# Substitutions in a minibinder against PemK

The target is the growth inhibitor PemK from Sphingomonadaceae: MPPPEPGDVINYIYLFAHEAAAGRDEGVKERPVLVIASDAMGVAVVPITTKGEARSSRSDRIPDPVARAMGLPRAGESHVVVNDVNDFDWRGHDVIDLKTGSFLYGRCPPTYFQKIVRAVQASAALITDRR

The starting design is a 94-residue minibinder: MSEENPLLATTYTLKNLETGELTQKIVLRPATPEERKKLKSGKYKSKASVTPDGKYIVNSREVVLTSEEELKKVKEEAEKRLKYYKKIYDPKNQ

A model of the two together, with the target as the first chain:
Amino acid sequence: MPPPEPGDVINYIYLFAHEAAAGRDEGVKERPVLVIASDAMGVAVVPITTKGEARSSRSDRIPDPVARAMGLPRAGESHVVVNDVNDFDWRGHDVIDLKTGSFLYGRCPPTYFQKIVRAVQASAALITDRR
Amino acid sequence: MSEENPLLATTYTLKNLETGELTQKIVLRPATPEERKKLKSGKYKSKASVTPDGKYIVNSREVVLTSEEELKKVKEEAEKRLKYYKKIYDPKNQ
């Protein structure tokens, strides 16, 4: 099965950098994540939250039409966290299929994707190696 | 280096938060017996943090080496990983 492309939104058991710093080596739950890079070295993702988790997080609220295009179940409540990244080998144990039988929520529109990528570039994003 | 005299290789990838520049450095030193035991063959220890002065993000990856072939692989992987991190932090300007 081929790895996802940048812009894909997939279902993934994400581990935040503050959780890793506290000694956890597994994520708490599956959630939508946005793929920001994908090649032979790995897949890099940023998490999507419904409540703006972690007070030190830097996030961007996803406009409702964009959230619908991304396949998110709760448009209007979704944020991308741009200062936290997970890096992993495809496919791995943390990519979880949805009830549809696919791990794919949808695809981020290009203009919004570029905004998020620039925000990740501008942030103090920590990369957690999930290998 | 050898099974009896292993090295610890630490690959640092630094992002300068003021300029956005990524740089990389590999540091070698003799591994302690404890490090040899903790880092089982084929395992890497990774860490990400911000420097105390707030100026850099530091990603580090440690591995214990017992042969020149392993060192060559670490250098090759480090170069590929630097290019990959550039995609994360500057994914498209082409």

The site joins target residues 36–44, the nearby V85 and D87, and the C-terminal stretch from about V120 to R131. It mixes nonpolar side chains, exposed backbone and charged groups. At the start, the binder's second helix lays K80, R81 and Y84 against target M41, and Y85, I88 and Y89 against target I127. From the binder's strands, K15 reaches target Q121, I57 meets A124 and L126, and S46 hydrogen-bonds to D129.

All structures and outcomes here are computed rather than measured, so real binding may differ.

## K15N and K80I

Is the effect of K15N with K80I on affinity positive, negative, or null?

Negative, by prediction, so the starting design stays. Binder K15, in the first strand, hydrogen-bonds to the backbone of target Q121, while K80 rests on target M41. The new design cannot be placed with confidence. Asparagine may be too short, or isoleucine may suit the helix poorly, but the two cannot be separated.

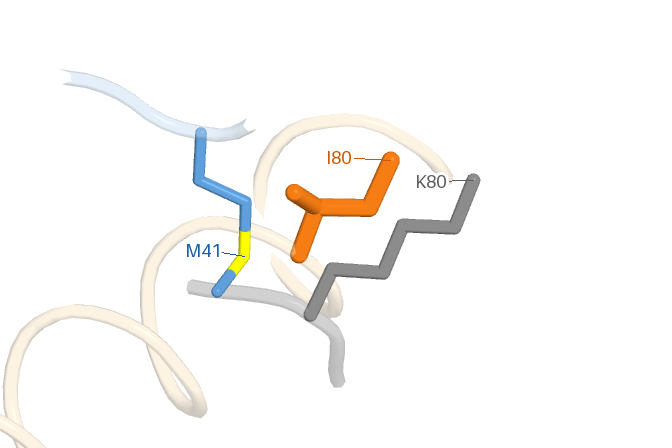
K80I beside target M41, with the old side chain gray, the new one orange and the target blue. In every panel, a dashed line is a polar contact in that particular model; a bond that most other predictions lack is treated as absent in the text.

## K80R and K87M

Is binding preserved with K80R and K87M?

Yes, predicted binding is essentially preserved, and neither substitution is kept. Binder R80 still lies on target M41, but near the like-charged R131. Binder M87 trades lysine's salt bridge with target D39 for nonpolar contact with A37. Target D129 gains a salt bridge to binder R81 and loses its hydrogen bond to S46. These exchanges may roughly cancel.

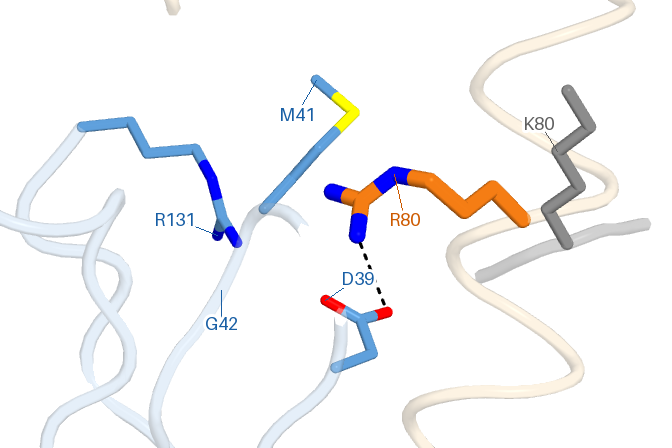
K80R with target D39, M41, G42 and R131.

## K80I and Y89I

How does binding shift, if at all, with K80I and Y89I?

It is predicted to shift downward, and the pair is dropped. Binder Y89 touches target I127 and hydrogen-bonds to the backbone of A125. Isoleucine's side chain cannot make that bond, a plausible cost. However, no reliable pose emerges, and K80I also alters a contact with target M41.

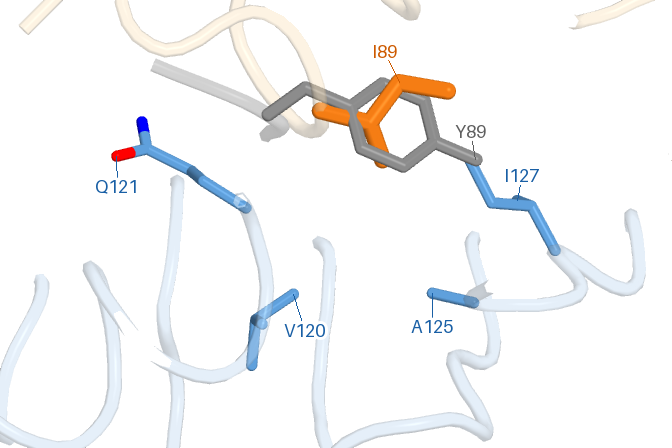
Y89I with target V120, Q121, A125 and I127.

## I88L

Is the I88L design going to bind the target worse?

Yes, worse in the prediction, so I88 stays. This binder helix residue sits against target A44 and I127. Leucine is equally large and similarly hydrophobic, but branches farther from the backbone. With it the binder's placement becomes uncertain, suggesting that this patch is sensitive to shape.

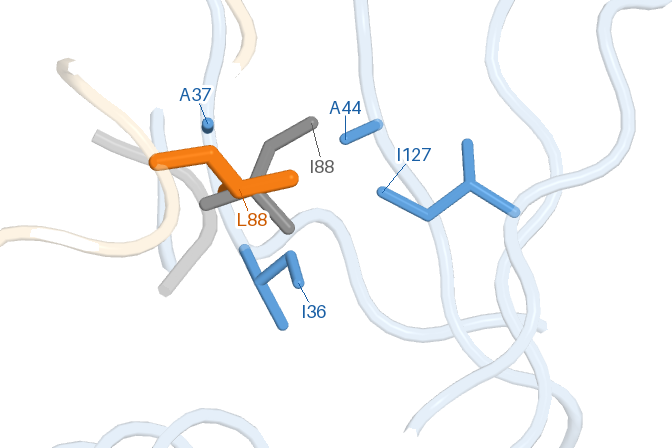
I88L with target I36, A37, A44 and I127.

## R81H and I88L

What is the net effect of adding R81H and I88L to the best design so far?

A net loss in predicted binding, and both are discarded. Binder R81 leans on target M41 and forms a salt bridge with target D87, which the shorter, mostly neutral histidine is unlikely to replace. The new pose is unresolved, and since I88L is harmful alone, histidine's share is unknown.

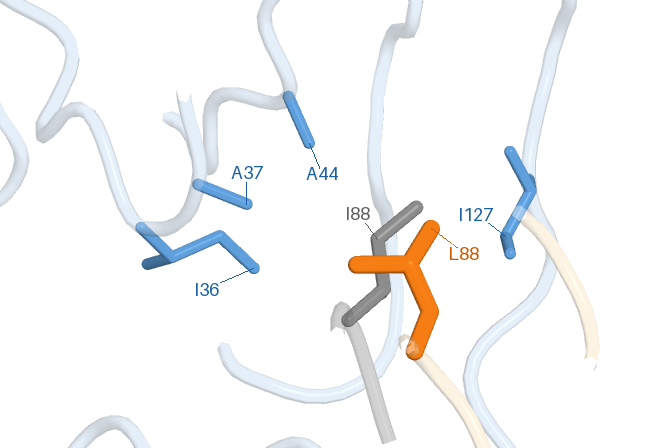
I88L in this pair, with target I36, A37, A44 and I127.

## L17I and D90E

If only designs that improve binding are worth keeping, does L17I with D90E qualify?

It qualifies; predicted binding goes up, and both loop substitutions carry forward. Binder I17 only grazes target A124, where leucine makes fuller contact. Binder D90 scarcely reaches target Q121, whereas E90 hydrogen-bonds to it through its own backbone.

Elsewhere, binder Y44 gains packing and a hydrogen bond with target D129, and K15 bonds to the backbone of target S123, while P91 leaves target V117. The benefit may come from a resettling of the interface.

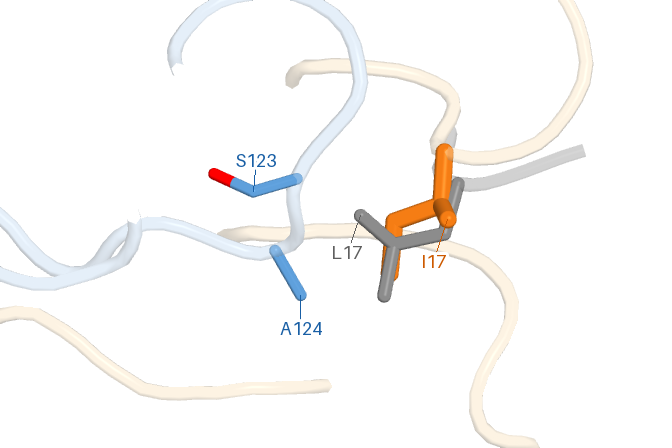
L17I with target S123 and A124.

## K80A and R81L

Do K80A and R81L have a positive, negative, or null effect on affinity?

The computed effect is negative, and the pair is rejected. Both original binder side chains lie against target M41. Removing R81 should ease repulsion from target R131, yet the complex no longer has a dependable pose. Lost packing or charge may outweigh that relief.

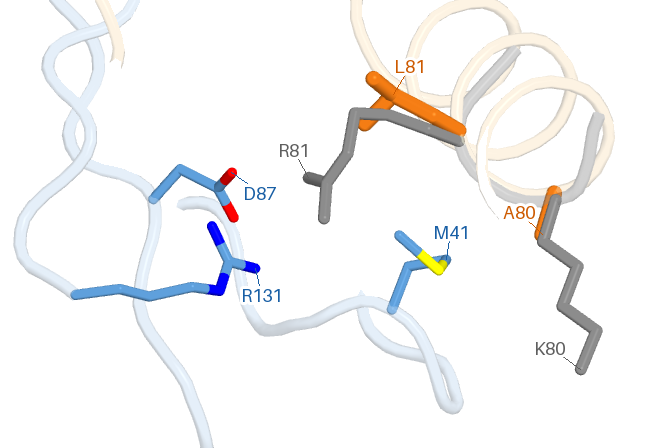
R81L and K80A with target M41, D87 and R131.

## S41V and A48P

Does the design with S41V and A48P preserve binding?

No, predicted binding is reduced, and neither is retained. Binder loop position 41 has no stable target contact either way, and strand position 48 touches target L126 as alanine or proline. Binder R61 gains a salt bridge to target D129 but approaches R131, while binder Y44 loses D129 and K15 loses its bond to target Q121. Proline lacks a backbone NH and may distort the strand, though its effect is not isolated.

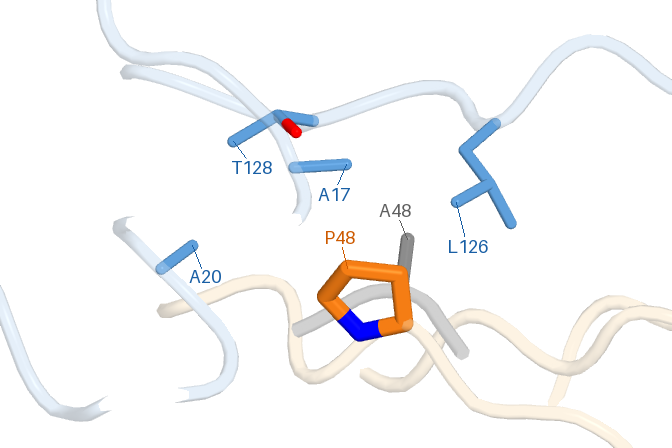
A48P, with the old binder laid onto the new pose, near target A17, A20, L126 and T128.

## K15M and E90L

Which way, if any, does binding move with K15M and E90L?

It moves downward in the model, so K15 and E90 remain. Binder K15 donates hydrogen bonds to the backbone of target Q121 and S123, which methionine's side chain cannot do. Binder E90 bonds to Q121 through its backbone, so leucine would affect that bond only indirectly. The new arrangement is too uncertain to assign the loss.

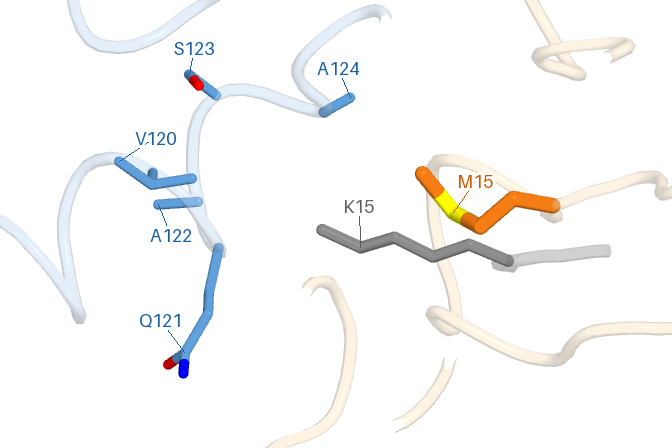
K15M with target residues V120 through A124.

## I17L

Is I17L going to weaken binding?

No, it is expected to bind about equally, and I17 stays. Restoring leucine to this binder loop firms up contact with target A124, and binder I57 meets target L126, without evident benefit. This design differs from the start only by D90E, which points to that substitution as the source of the earlier gain.

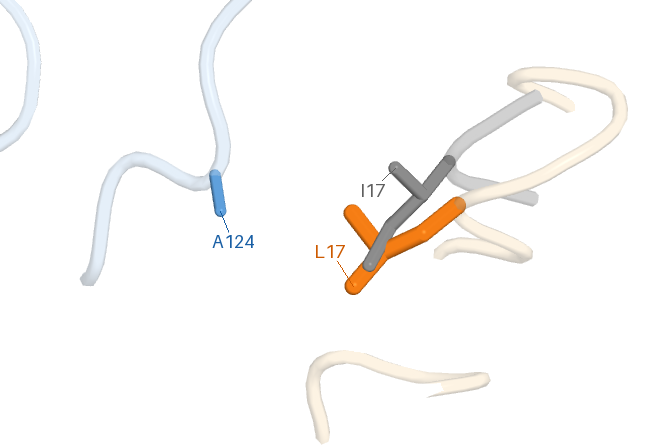
I17L beside target A124.

## S46T and R81I

What is the net effect when the best design so far takes on S46T and R81I?

A large net loss in predicted binding, and both are set aside. Binder S46 hydrogen-bonds to target D129, and R81 contacts target M41. Both replacements branch next to the backbone, which might crowd D129 in one case and strain the helix in the other. Without a trustworthy pose, these remain guesses.

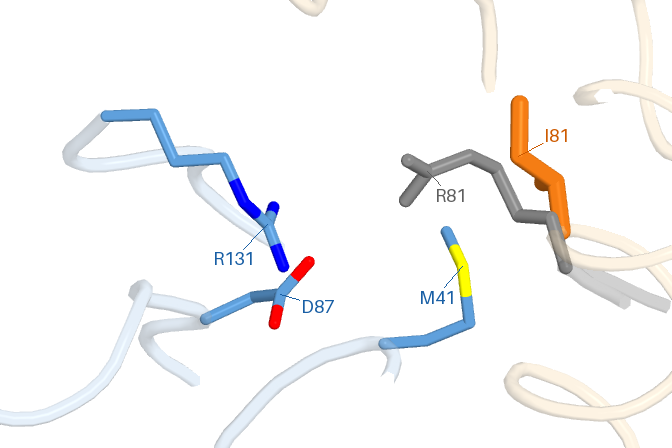
R81I with target M41, D87 and R131.

## Y44V

With a budget only for improved binders, does Y44V qualify?

It doesn't; predicted binding falls sharply, and Y44 stays. From a binder loop, this tyrosine lies against target D129 and hydrogen-bonds to it. Valine has neither the reach nor the hydroxyl, and the binder no longer docks convincingly. As a lone substitution, it gives direct evidence that the prediction depends on Y44.

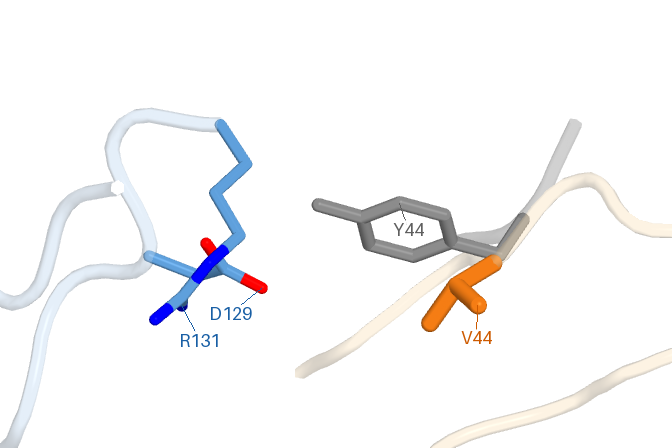
Y44V with target D129 and R131.

## Y84L

Is the effect of Y84L on affinity positive, negative, or null?

Positive, as modelled, and L84 carries forward. On the binder helix, Y84 contacts target M41 and G42 and hydrogen-bonds to target D87 and the backbone of V43 and A44. Leucine gives up those bonds and settles against target A37, S38 and G42.

Binder N59 now bonds to the backbone of target I127, and binder R61 and R81 form salt bridges with D129, although K15's backbone partners and Y44's hydrogen bond are lost. The smaller side chain may let the binder sit better along the target's C-terminal strand.

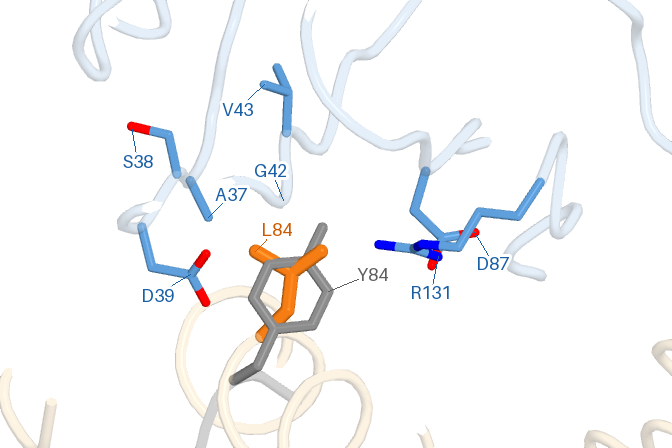
Y84L with target A37, S38, G42, V43 and D87.

## V50L and L84I

Is binding preserved with V50L and L84I?

No, predicted binding is greatly reduced, and both are dropped. Binder strand position 50 only brushes target L126 either way. Binder I84 keeps target A37 and S38 but loses G42, and N59's bond to target I127 disappears. New contacts from binder K87 to target A37 and I88 to target V85 do not compensate. Isoleucine's branching may shift the helix, but V50L could also disturb the fold.

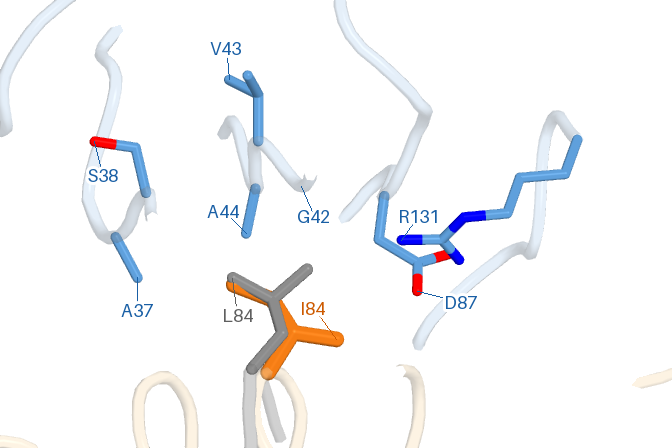
L84I with target A37, S38, G42, V43 and A44.

## I17L and L65V

How does binding shift, if at all, with I17L and L65V?

It shifts upward in the prediction, and both are kept. Here binder L17 touches target A124 less than isoleucine does, and strand position 65 has no lasting target contact before or after, so local contacts do not explain the result. New packing appears elsewhere: binder Y44, I57 and I88 meet target R131, L126 and V85, respectively. I17L is neutral in an earlier background, which hints at L65V without proving it.

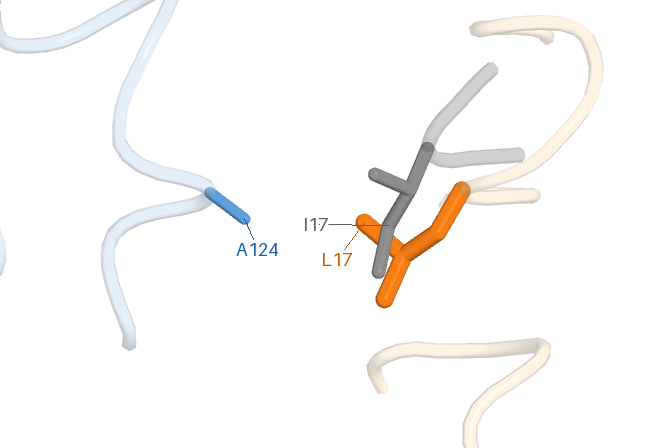
I17L in this pair, beside target A124.

## E77A and K80A

Is the design with E77A and K80A going to bind worse?

No, it is predicted to bind better, and both alanines carry forward. Binder E77 sits near the like-charged target D89, a repulsion that alanine removes. Binder position 80 by now only skims target D39, as lysine or alanine. Binder Y44 also gains a hydrogen bond to the backbone of target R130. Charge relief and alanine's preference for helices may both contribute.

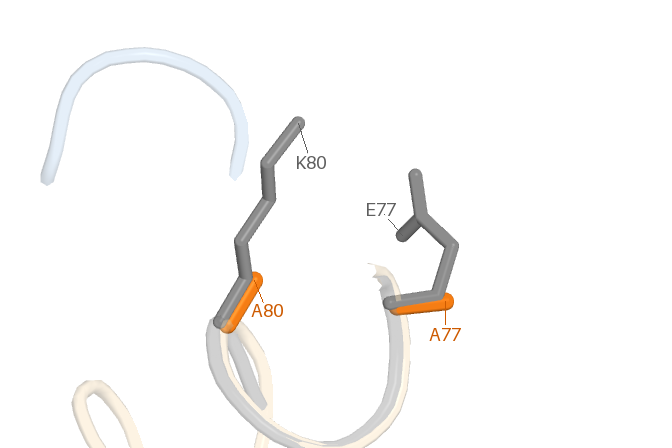
K80A and E77A, with no target residue close enough to be drawn.

## R61N and K87S

What is the net effect of R61N and K87S on the best design so far?

A large net loss in computed binding, so neither is adopted. On the binder's fourth strand, N61 replaces a salt bridge to target D129 with a hydrogen bond. On the helix, S87 loses lysine's bond to the backbone of target S38 and hardly reaches A37. Binder Y44 also lets go of target D129 and R130. Shorter, neutral side chains seem to loosen both sides of the site.

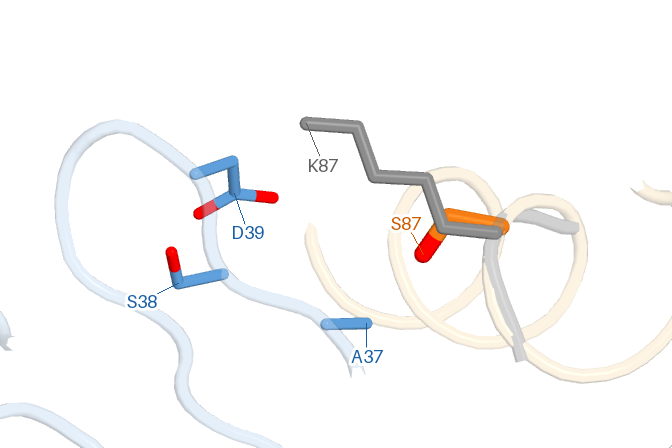
K87S with target A37, S38 and D39.

## N59T and L84F

If improved binding is the requirement, does N59T with L84F qualify?

It doesn't; predicted binding drops steeply, and N59 and L84 remain. Binder F84 spreads across target A37, D39, M41 through A44, and D87, but T59 loses the bond to target I127's backbone. Binder Y44 and S46 lose their hydrogen bonds to the target's tail. As with tyrosine, a ring at 84 may seat the binder less favorably, though N59T could also account for the loss.

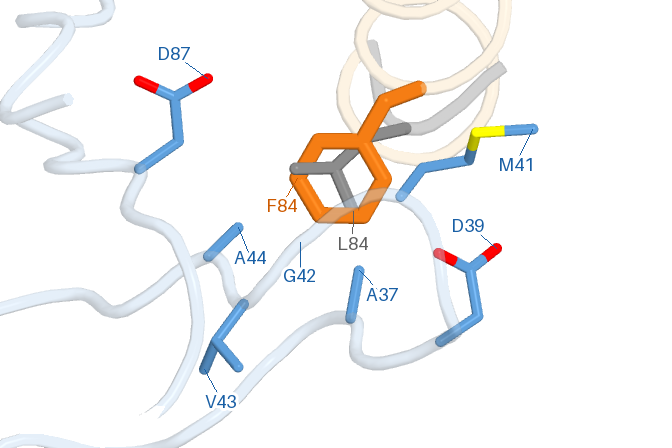
L84F with target A37, D39, M41 through A44, and D87.

## What this target wants from a binder

The best design overall carries L65V, E77A, K80A, Y84L and D90E, and is predicted to bind far better than the start, with a confidently modelled interface.

Its sequence is: MSEENPLLATTYTLKNLETGELTQKIVLRPATPEERKKLKSGKYKSKASVTPDGKYIVNSREVVVTSEEELKKVKEAAEARLKLYKKIYEPKNQ

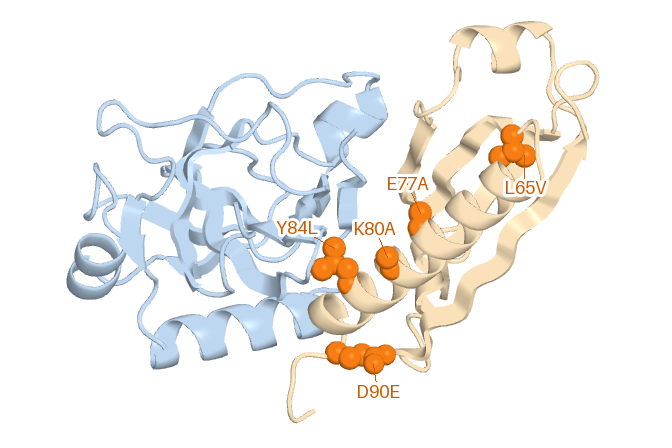
The final complex, with the target pale blue, the binder pale orange and side chains that differ from the start as orange spheres.

The predictions favor a binder helix with closely fitted nonpolar side chains: leucine at 84 against target A37, S38 and G42, and isoleucine at 88 against target A44, V85 and I127. Binder Y85 and Y89 also cover I127, with Y89 bonding to the backbone of target A125, while binder I57 covers target A124 and L126.

They also favor a polar network around target D129, with tyrosine at binder position 44, serine at 46 and arginines at 61 and 81. Binder N59 and K87 add hydrogen bonds to the target backbone at I127 and S38. The evidence is clearest for binder positions 44, 84 and 88, where single substitutions change the outcome.

The predictions disfavor shortening the side chains that reach target D129 and treating leucine and isoleucine as interchangeable on the helix. More tentatively, they disfavor an aromatic ring at binder position 84, proline in the contacting strand, and an acidic side chain near target D89. Broader contact at one position appears to help only if the rest of the interface stays in place.